# Side-chain replacements in a minibinder against a TfoX/Sxy family protein

The target was a TfoX/Sxy family protein from Pseudomonadota.

Target sequence: MSAFNDYLHEVFQSLGPIQIRPMFGGYGVFHQGLMFALIADENLYLKTSPASRGLFEAEGLQPFVYTLGRRPIKMGYFQAPATIYEDSDEALYWGRLAYQAALENTPARSNGRQRKNEVQLEQLGTRT

Starting binder sequence: DLKYVLKMFAKAKSPEGLVAALMEVSPPYGEGALKFLKKRRKKESNKELKEALKEVIKKIEKQLQ

In silico complex, binder last:
């Protein structure tokens, strides 16, 4: 529906196909069946992990805050860097970090997560 | 799938975790989740988590209207 939402398909072409689905108060953004980002008020937030959070904080990016009742809750999603809209390599880099965070959140394979993280970290380290 | 949603709710040990699981409850197939969360809230001893469960239950109840 939103032109911003439609534009994200182009922004993340380098990552691969995405799906955008309605959720509570906005949209979820999915890649390979995992939610790696969310949209609130036409602002994009990328999922973070303990390993990646510092990278977002170093850029001055802020967490998404969800209000549950009267309680503001800082979620593990941070503002997407503006560079992703201008540079497909940046969209790939930050998108892969977010997708890796979504993989770490998957409940089905806690033992496999350690090996996945090691492999994904090596791939992300090349930035090509 | 309801099984994955219930697993996410069951493993949530913080208000953030409960909200993350709530984001997965769409469309309005939350009756099973609602039953589970009401039962969990009754047994929950952590005040902060108990209050967060109350609010998540309210969100799902509104969705099911």

All structures and effects on binding described here were computed, and none was measured in an experiment.

1. According to the prediction, the V19L mutant bound the target less well than the starting sequence. V19, on the binder's second helix, had rested against target Y66, L68 and M75, and with leucine there the binder could not be placed reliably. The site may have had little room for a longer side chain, and valine stayed.

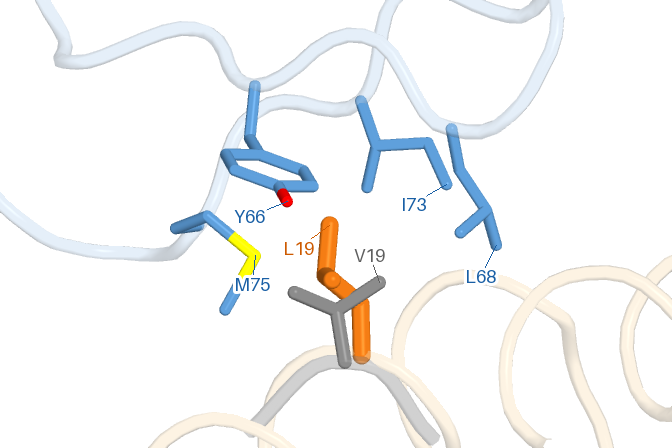
Binder replacement V19L, with the old side chain in gray, the new one in orange and target Y66, L68, I73 and M75 in blue. Each close-up shows one of several predicted models, with close polar atoms joined by dashes; only those that persist from model to model count as bonds in the text.

2. In this binder, M23L boosted predicted binding. The methionine, on helix 2, had touched the target's own M23 and F64, whereas the leucine lay against target Y66. A branched, less flexible hydrophobic side chain may have settled more easily on this nonpolar patch. The mutant became the parent sequence, on which the next replacement was made.

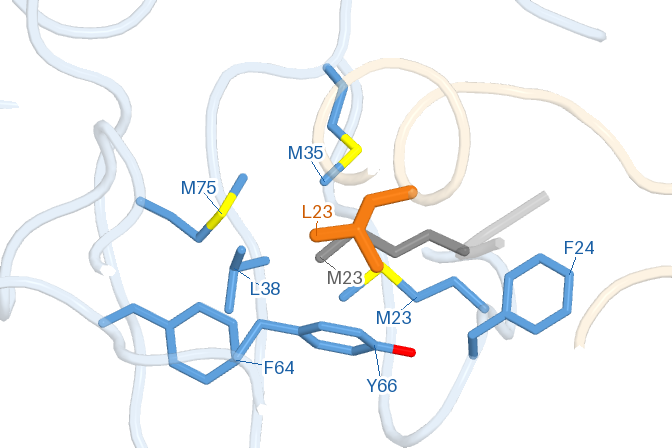
Binder replacement M23L among target M23, F24, F64, Y66 and M75.

3. With Y29F, the complex was expected to form more readily. Neither ring at this helix 3 position made a lasting contact with the target, so local contacts did not explain why removing the hydroxyl helped. Binder K7 and M8 did come to rest on target P107, which suggested an indirect effect on how the binder sat. Y29F joined M23L in the parent sequence.

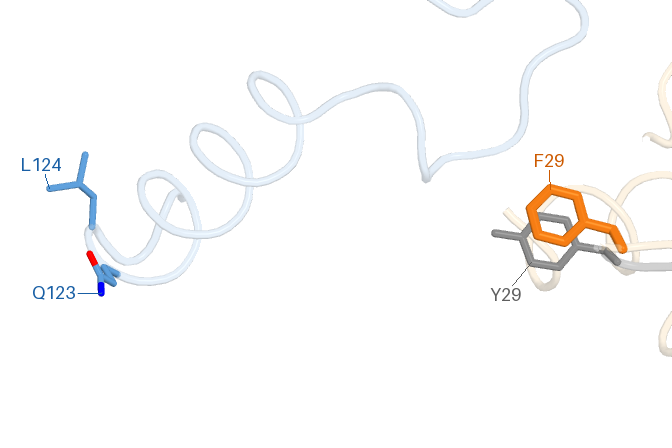
Binder replacement Y29F, shown with target Q123 and L124.

4. Under A20D/L22M, modelled binding was impaired. On helix 2, A20 had only grazed target M75, while the aspartate formed a salt bridge with target K47. M22 kept the leucine's contact with target F24 and added Y66. However, binder K7 left target P107, and binder K11 lost its hydrogen bond to the backbone of target N105. These losses may have outweighed the gains, though neither replacement could be blamed alone, and neither was kept.

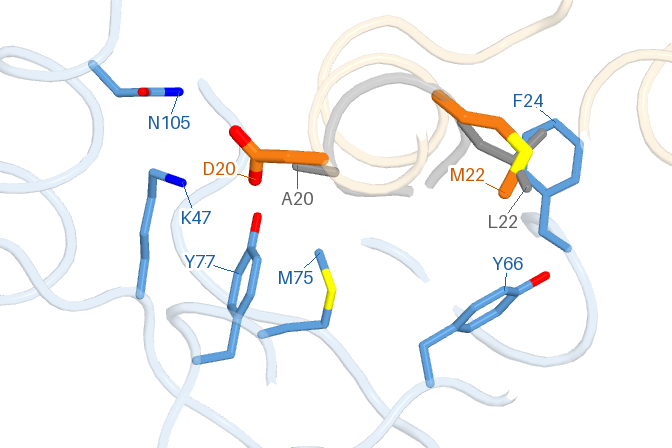
Binder replacements A20D/L22M with target F24, K47, Y66, M75 and N105.

5. The binder with E24Q was a weaker predicted hit than the parent sequence. E24, on helix 2, had formed a salt bridge with target K47, and the neutral glutamine leaned on target M23 instead. Binder E16 gained a hydrogen bond to the backbone of target G76, but binder M8 and K11 let go of target P107 and N105, respectively. Since the two side chains are similar in size, the missing charge was the likely cause. E24 was retained.

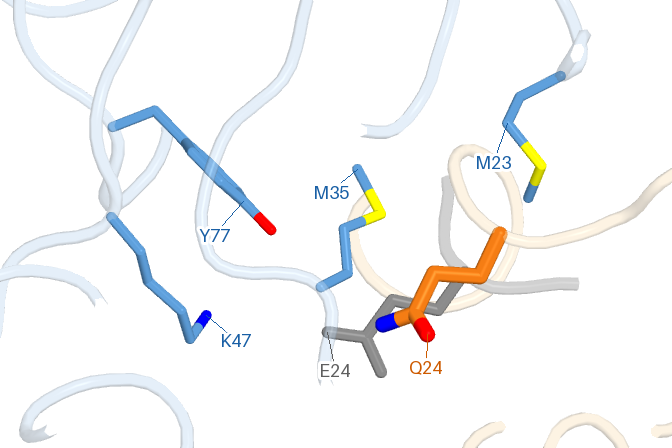
Binder replacement E24Q beside target M23, M35, K47 and Y77.

6. The K7A/S26R mutant was predicted to bind less well than the parent sequence. Alanine gave up the contact that K7, on helix 1, had made with target P107. Loop residue S26 had had no consistent partner, and arginine there brought a positive charge close to target R21. Binder K59 also came away from target F24. Repulsion, lost packing or both could have been responsible, and the pair was dropped.

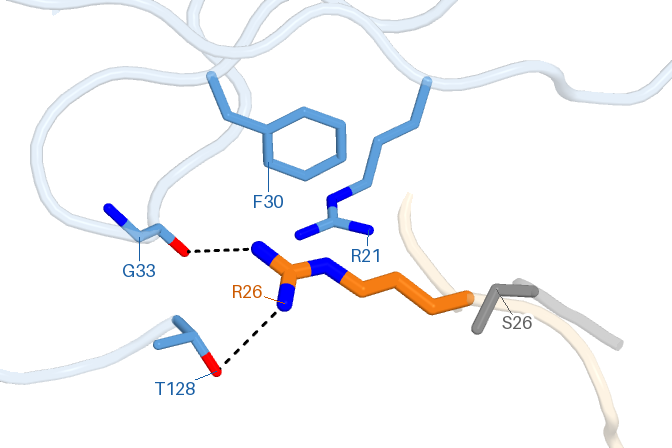
Binder replacement S26R with target R21, F30, G33 and T128.

7. E55D reduced computed binding. From helix 4, the glutamate had reached both target L68 and G69, but aspartate, one methylene shorter, touched only L68. Binder P15 picked up a contact with target R71, apparently without making up the difference. With the charge unchanged, reach seemed to be what mattered, and E55 stayed.

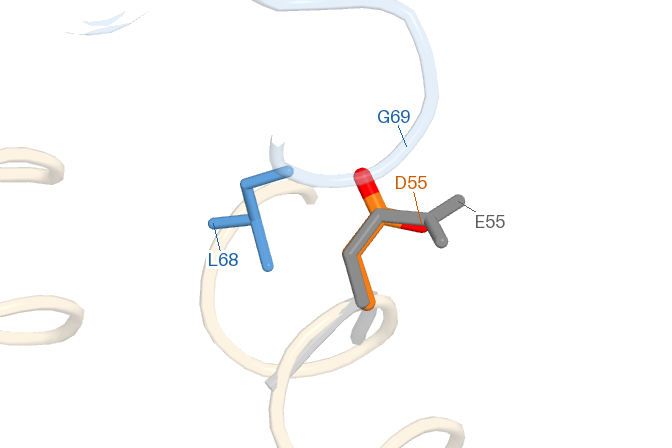
Binder replacement E55D next to target L68 and G69.

8. When the binder carried E24I, its complex was expected to form far less readily. The salt bridge to target K47 disappeared, and isoleucine merely brushed target M23 and M35. Binder Y4, K7 and M8 all lost touch with target P107, although binder P15 gained target R71. Isoleucine may have cost more than glutamine because it offered the lysine no polar partner and supplied little packing in exchange. It was not carried forward.

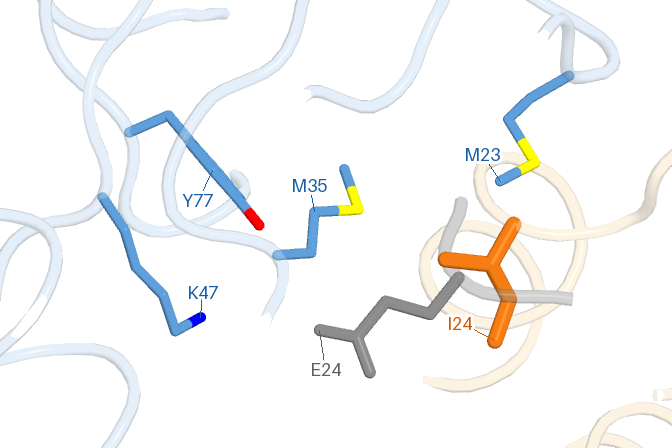
Binder replacement E24I with target M23, M35, K47 and Y77.

9. With E24Q/E55D, predicted binding was weakened, as it had been with each replacement separately. Q24 lay against target M35 in place of the bridge to K47, and D55 again held target L68 without reaching G69. The contacts of binder M8 and K11 with target P107 and N105 were lost too. Neither replacement rescued the other, and the parent sequence stood.

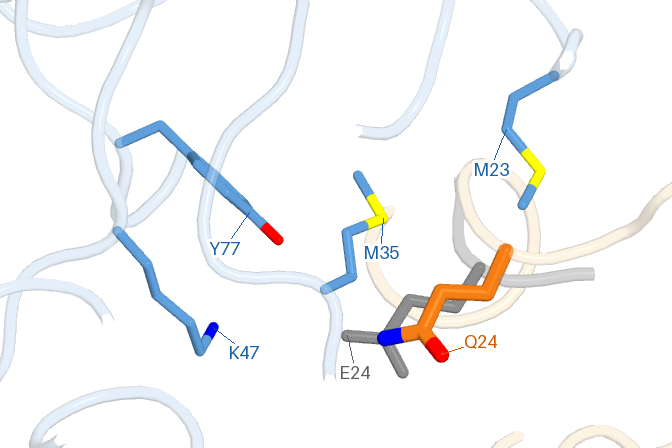
The E24Q replacement of the binder's E24Q/E55D pair, with target M23, M35, K47 and Y77.

10. The E48A/K59N mutant came out as a weaker hit in the prediction. Both positions lay on helix 4. Alanine removed the packing and the salt bridge between E48 and target R71, while asparagine traded the lysine's contact with target F24 for a hydrogen bond to target Y66. That bond presumably did not repay the losses, though the two replacements were not separated. Both were discarded.

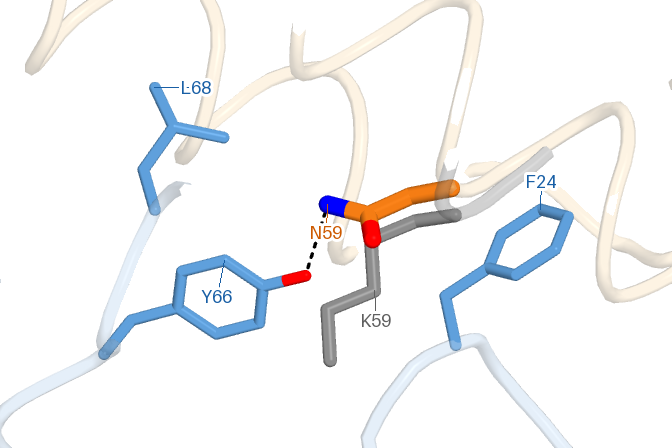
Binder replacement K59N near target F24, Y66 and L68.

11. According to the calculation, the L23K mutant bound far less well than the parent sequence. L23 had sat against target Y66, but the lysine mutant gave no trustworthy arrangement of the complex from which to read contacts. The cost of burying a charge among aromatic and aliphatic side chains was a plausible reason. Leucine remained.

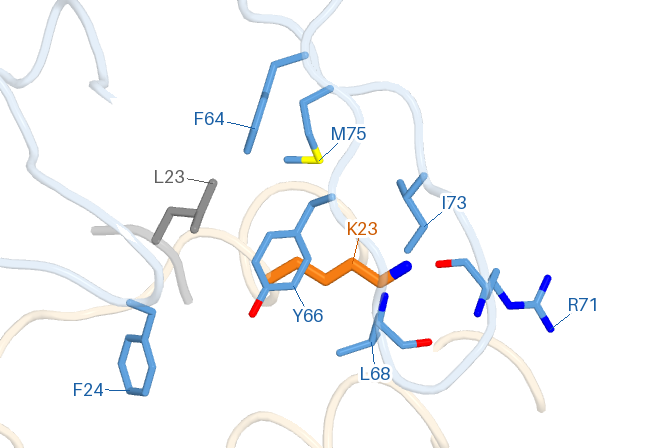
The binder's L23K mutant laid onto the parent sequence's pose, with target F24, F64, Y66, L68 and M75.

12. In this binder, G30Y/K59E strengthened predicted binding. G30, on helix 3, had made no persistent contact, whereas tyrosine placed a ring against target F24. E59 kept the lysine's contact with F24 and also lay against target Y66 and hydrogen-bonded to it. Binder L23 gained target F64 and M75 and binder P15 gained target R71, while binder Y4, K7 and M8 left target P107. Fuller coverage of the aromatic patch probably outweighed that loss, but the credit belonged to the pair. Both entered the parent sequence.

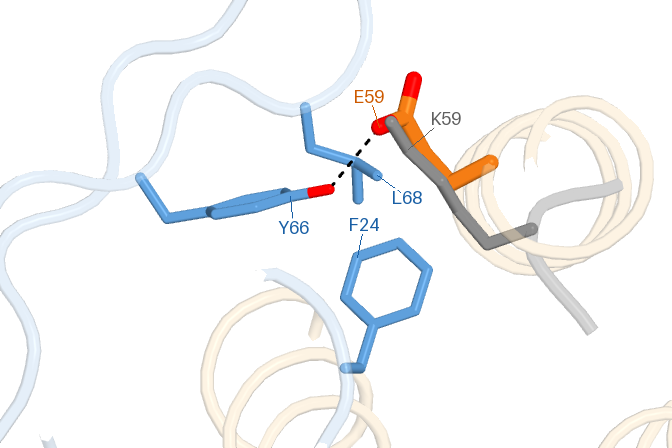
Binder replacement K59E with target F24, Y66 and L68.

13. With A20D/L22M made on this new parent sequence, the complex was predicted to form less readily. Where A20 had skimmed target M75, D20 only skimmed K47, M75, Y77 and N105, this time without a salt bridge. M22 touched target F24 and Y66, as leucine now did. Binder L23 and I60 gained target F24, but L23 lost F64 and M75, and the main-chain hydrogen bond from binder V25 to target F24 broke. In both backgrounds the pair seemed to unsettle other contacts, and it was again dropped.

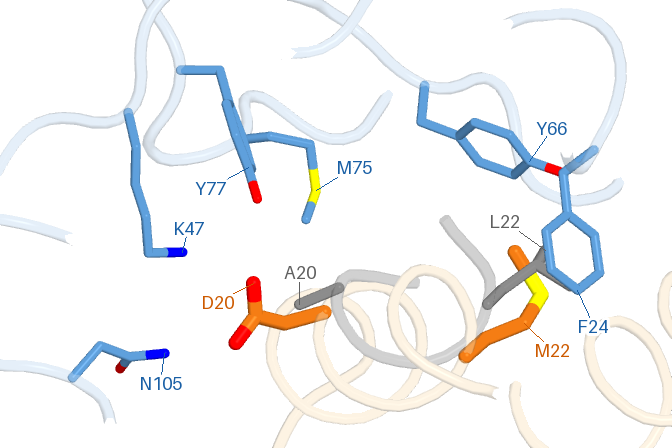
Binder replacements A20D/L22M among target F24, K47, Y66, M75, Y77 and N105.

14. Under E48D, modelled binding was essentially preserved. Aspartate lost the glutamate's packing against target R71 but kept the salt bridge. Charge appeared to count for more than length here, perhaps because the long arginine could adjust to a shorter partner. With no clear gain, the parent sequence kept E48.

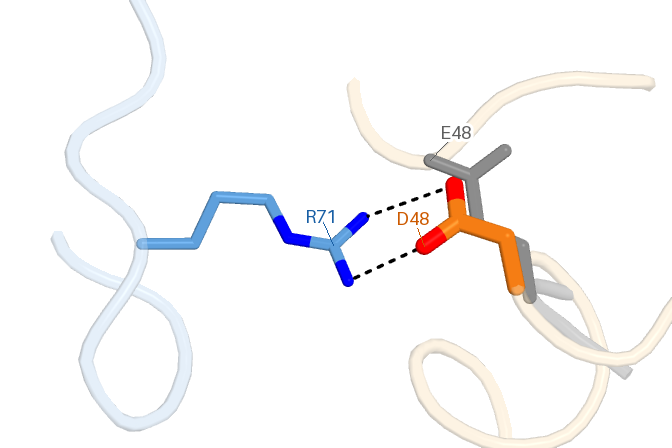
Binder replacement E48D beside target R71.

15. The binder with L23M, which restored the starting residue, was a weaker predicted hit. Methionine lay against target F24 and Y66 instead of F64 and M75. Binder E16 also lost target M75, while binder V19 gained target I73. Leucine had now been favored in two backgrounds with different contacts, which pointed to its shape or lower flexibility more than to any one partner. It was kept.

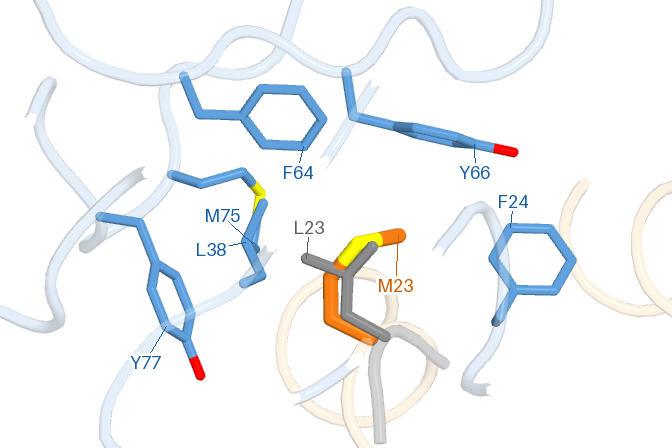
Binder replacement L23M with target F24, L38, F64, Y66 and M75.

16. The V56L/E59I mutant was computed to bind far less well than the parent sequence. On helix 4, L56 touched target L68 as valine had, while I59 kept target F24 but lost both the packing and the hydrogen bond with Y66. Binder L22 also lost target Y66, and binder L23 lost target F64 and M75, although binder Y4 regained target P107. The missing polar group, extra bulk at position 56 or both may have shifted helix 2. Neither replacement was adopted.

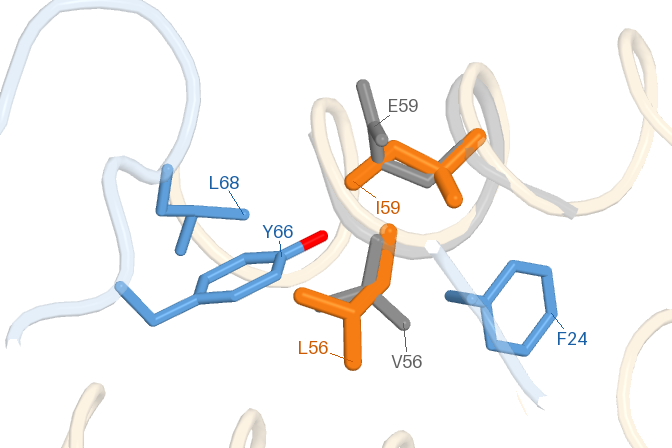
Binder replacements V56L/E59I, with the old binder laid onto the new pose beside target F24, Y66 and L68.

17. L22D/P27L sharply reduced predicted binding. L22 had covered target F24 and Y66, and P27, at the start of helix 3, had rested on target P22. The mutant could not be positioned with any certainty, so its contacts were unknown. A carboxylate would be a poor partner for two aromatic rings, and removing the proline may have altered the turn into the helix. The parent sequence was left unchanged.

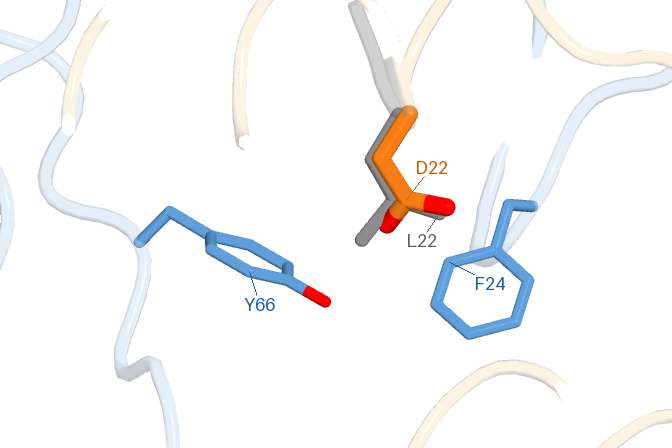
Binder replacement L22D with target F24 and Y66.

The best design overall was mutant 12, which carried M23L/Y29F/G30Y/K59E. It was predicted to bind far better than the starting sequence, and its interface was modelled with confidence.

Final binder sequence: DLKYVLKMFAKAKSPEGLVAALLEVSPPFYEGALKFLKKRRKKESNKELKEALKEVIKEIEKQLQ

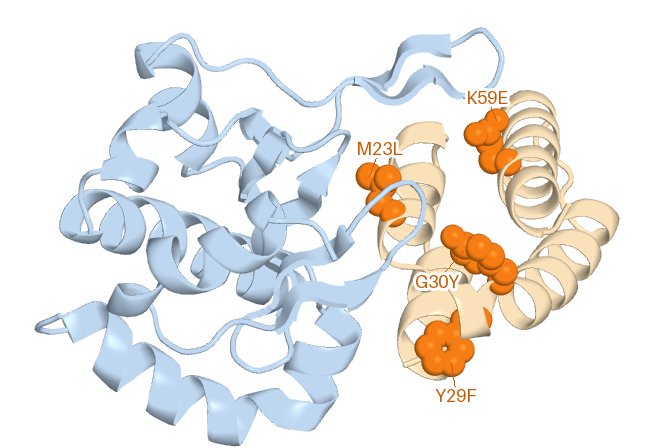
The whole final complex, with the target in pale blue, the binder in pale orange and the side chains that differ from the start as orange spheres.

The predictions favored a binder that covered the target's hydrophobic surface at F24, F64, Y66, L68 and M75 with compact aliphatic side chains from helix 2: valine at 19 and leucine at 22 and 23. Around these, they favored tyrosine at 30 against target F24 together with glutamate at 59 hydrogen-bonded to target Y66, and phenylalanine at 29 despite its lack of a steady contact. Binder V56 on target L68, P27 on target P22 and the main-chain bond from V25 to target F24 extended this interface, though their contributions were not isolated.

Acidic side chains were preferred at binder position 24, facing target K47, and apparently at 48, where either length served target R71. At 55, the longer glutamate was favored, reaching target L68 and G69. The predictions argued against removing the charge at 24, enlarging V19 to leucine or putting lysine or methionine at 23. Less certainly, because they came only from paired replacements, they also argued against aspartate at 20 or 22, arginine at 26 near target R21, and leucine at 56 with isoleucine at 59.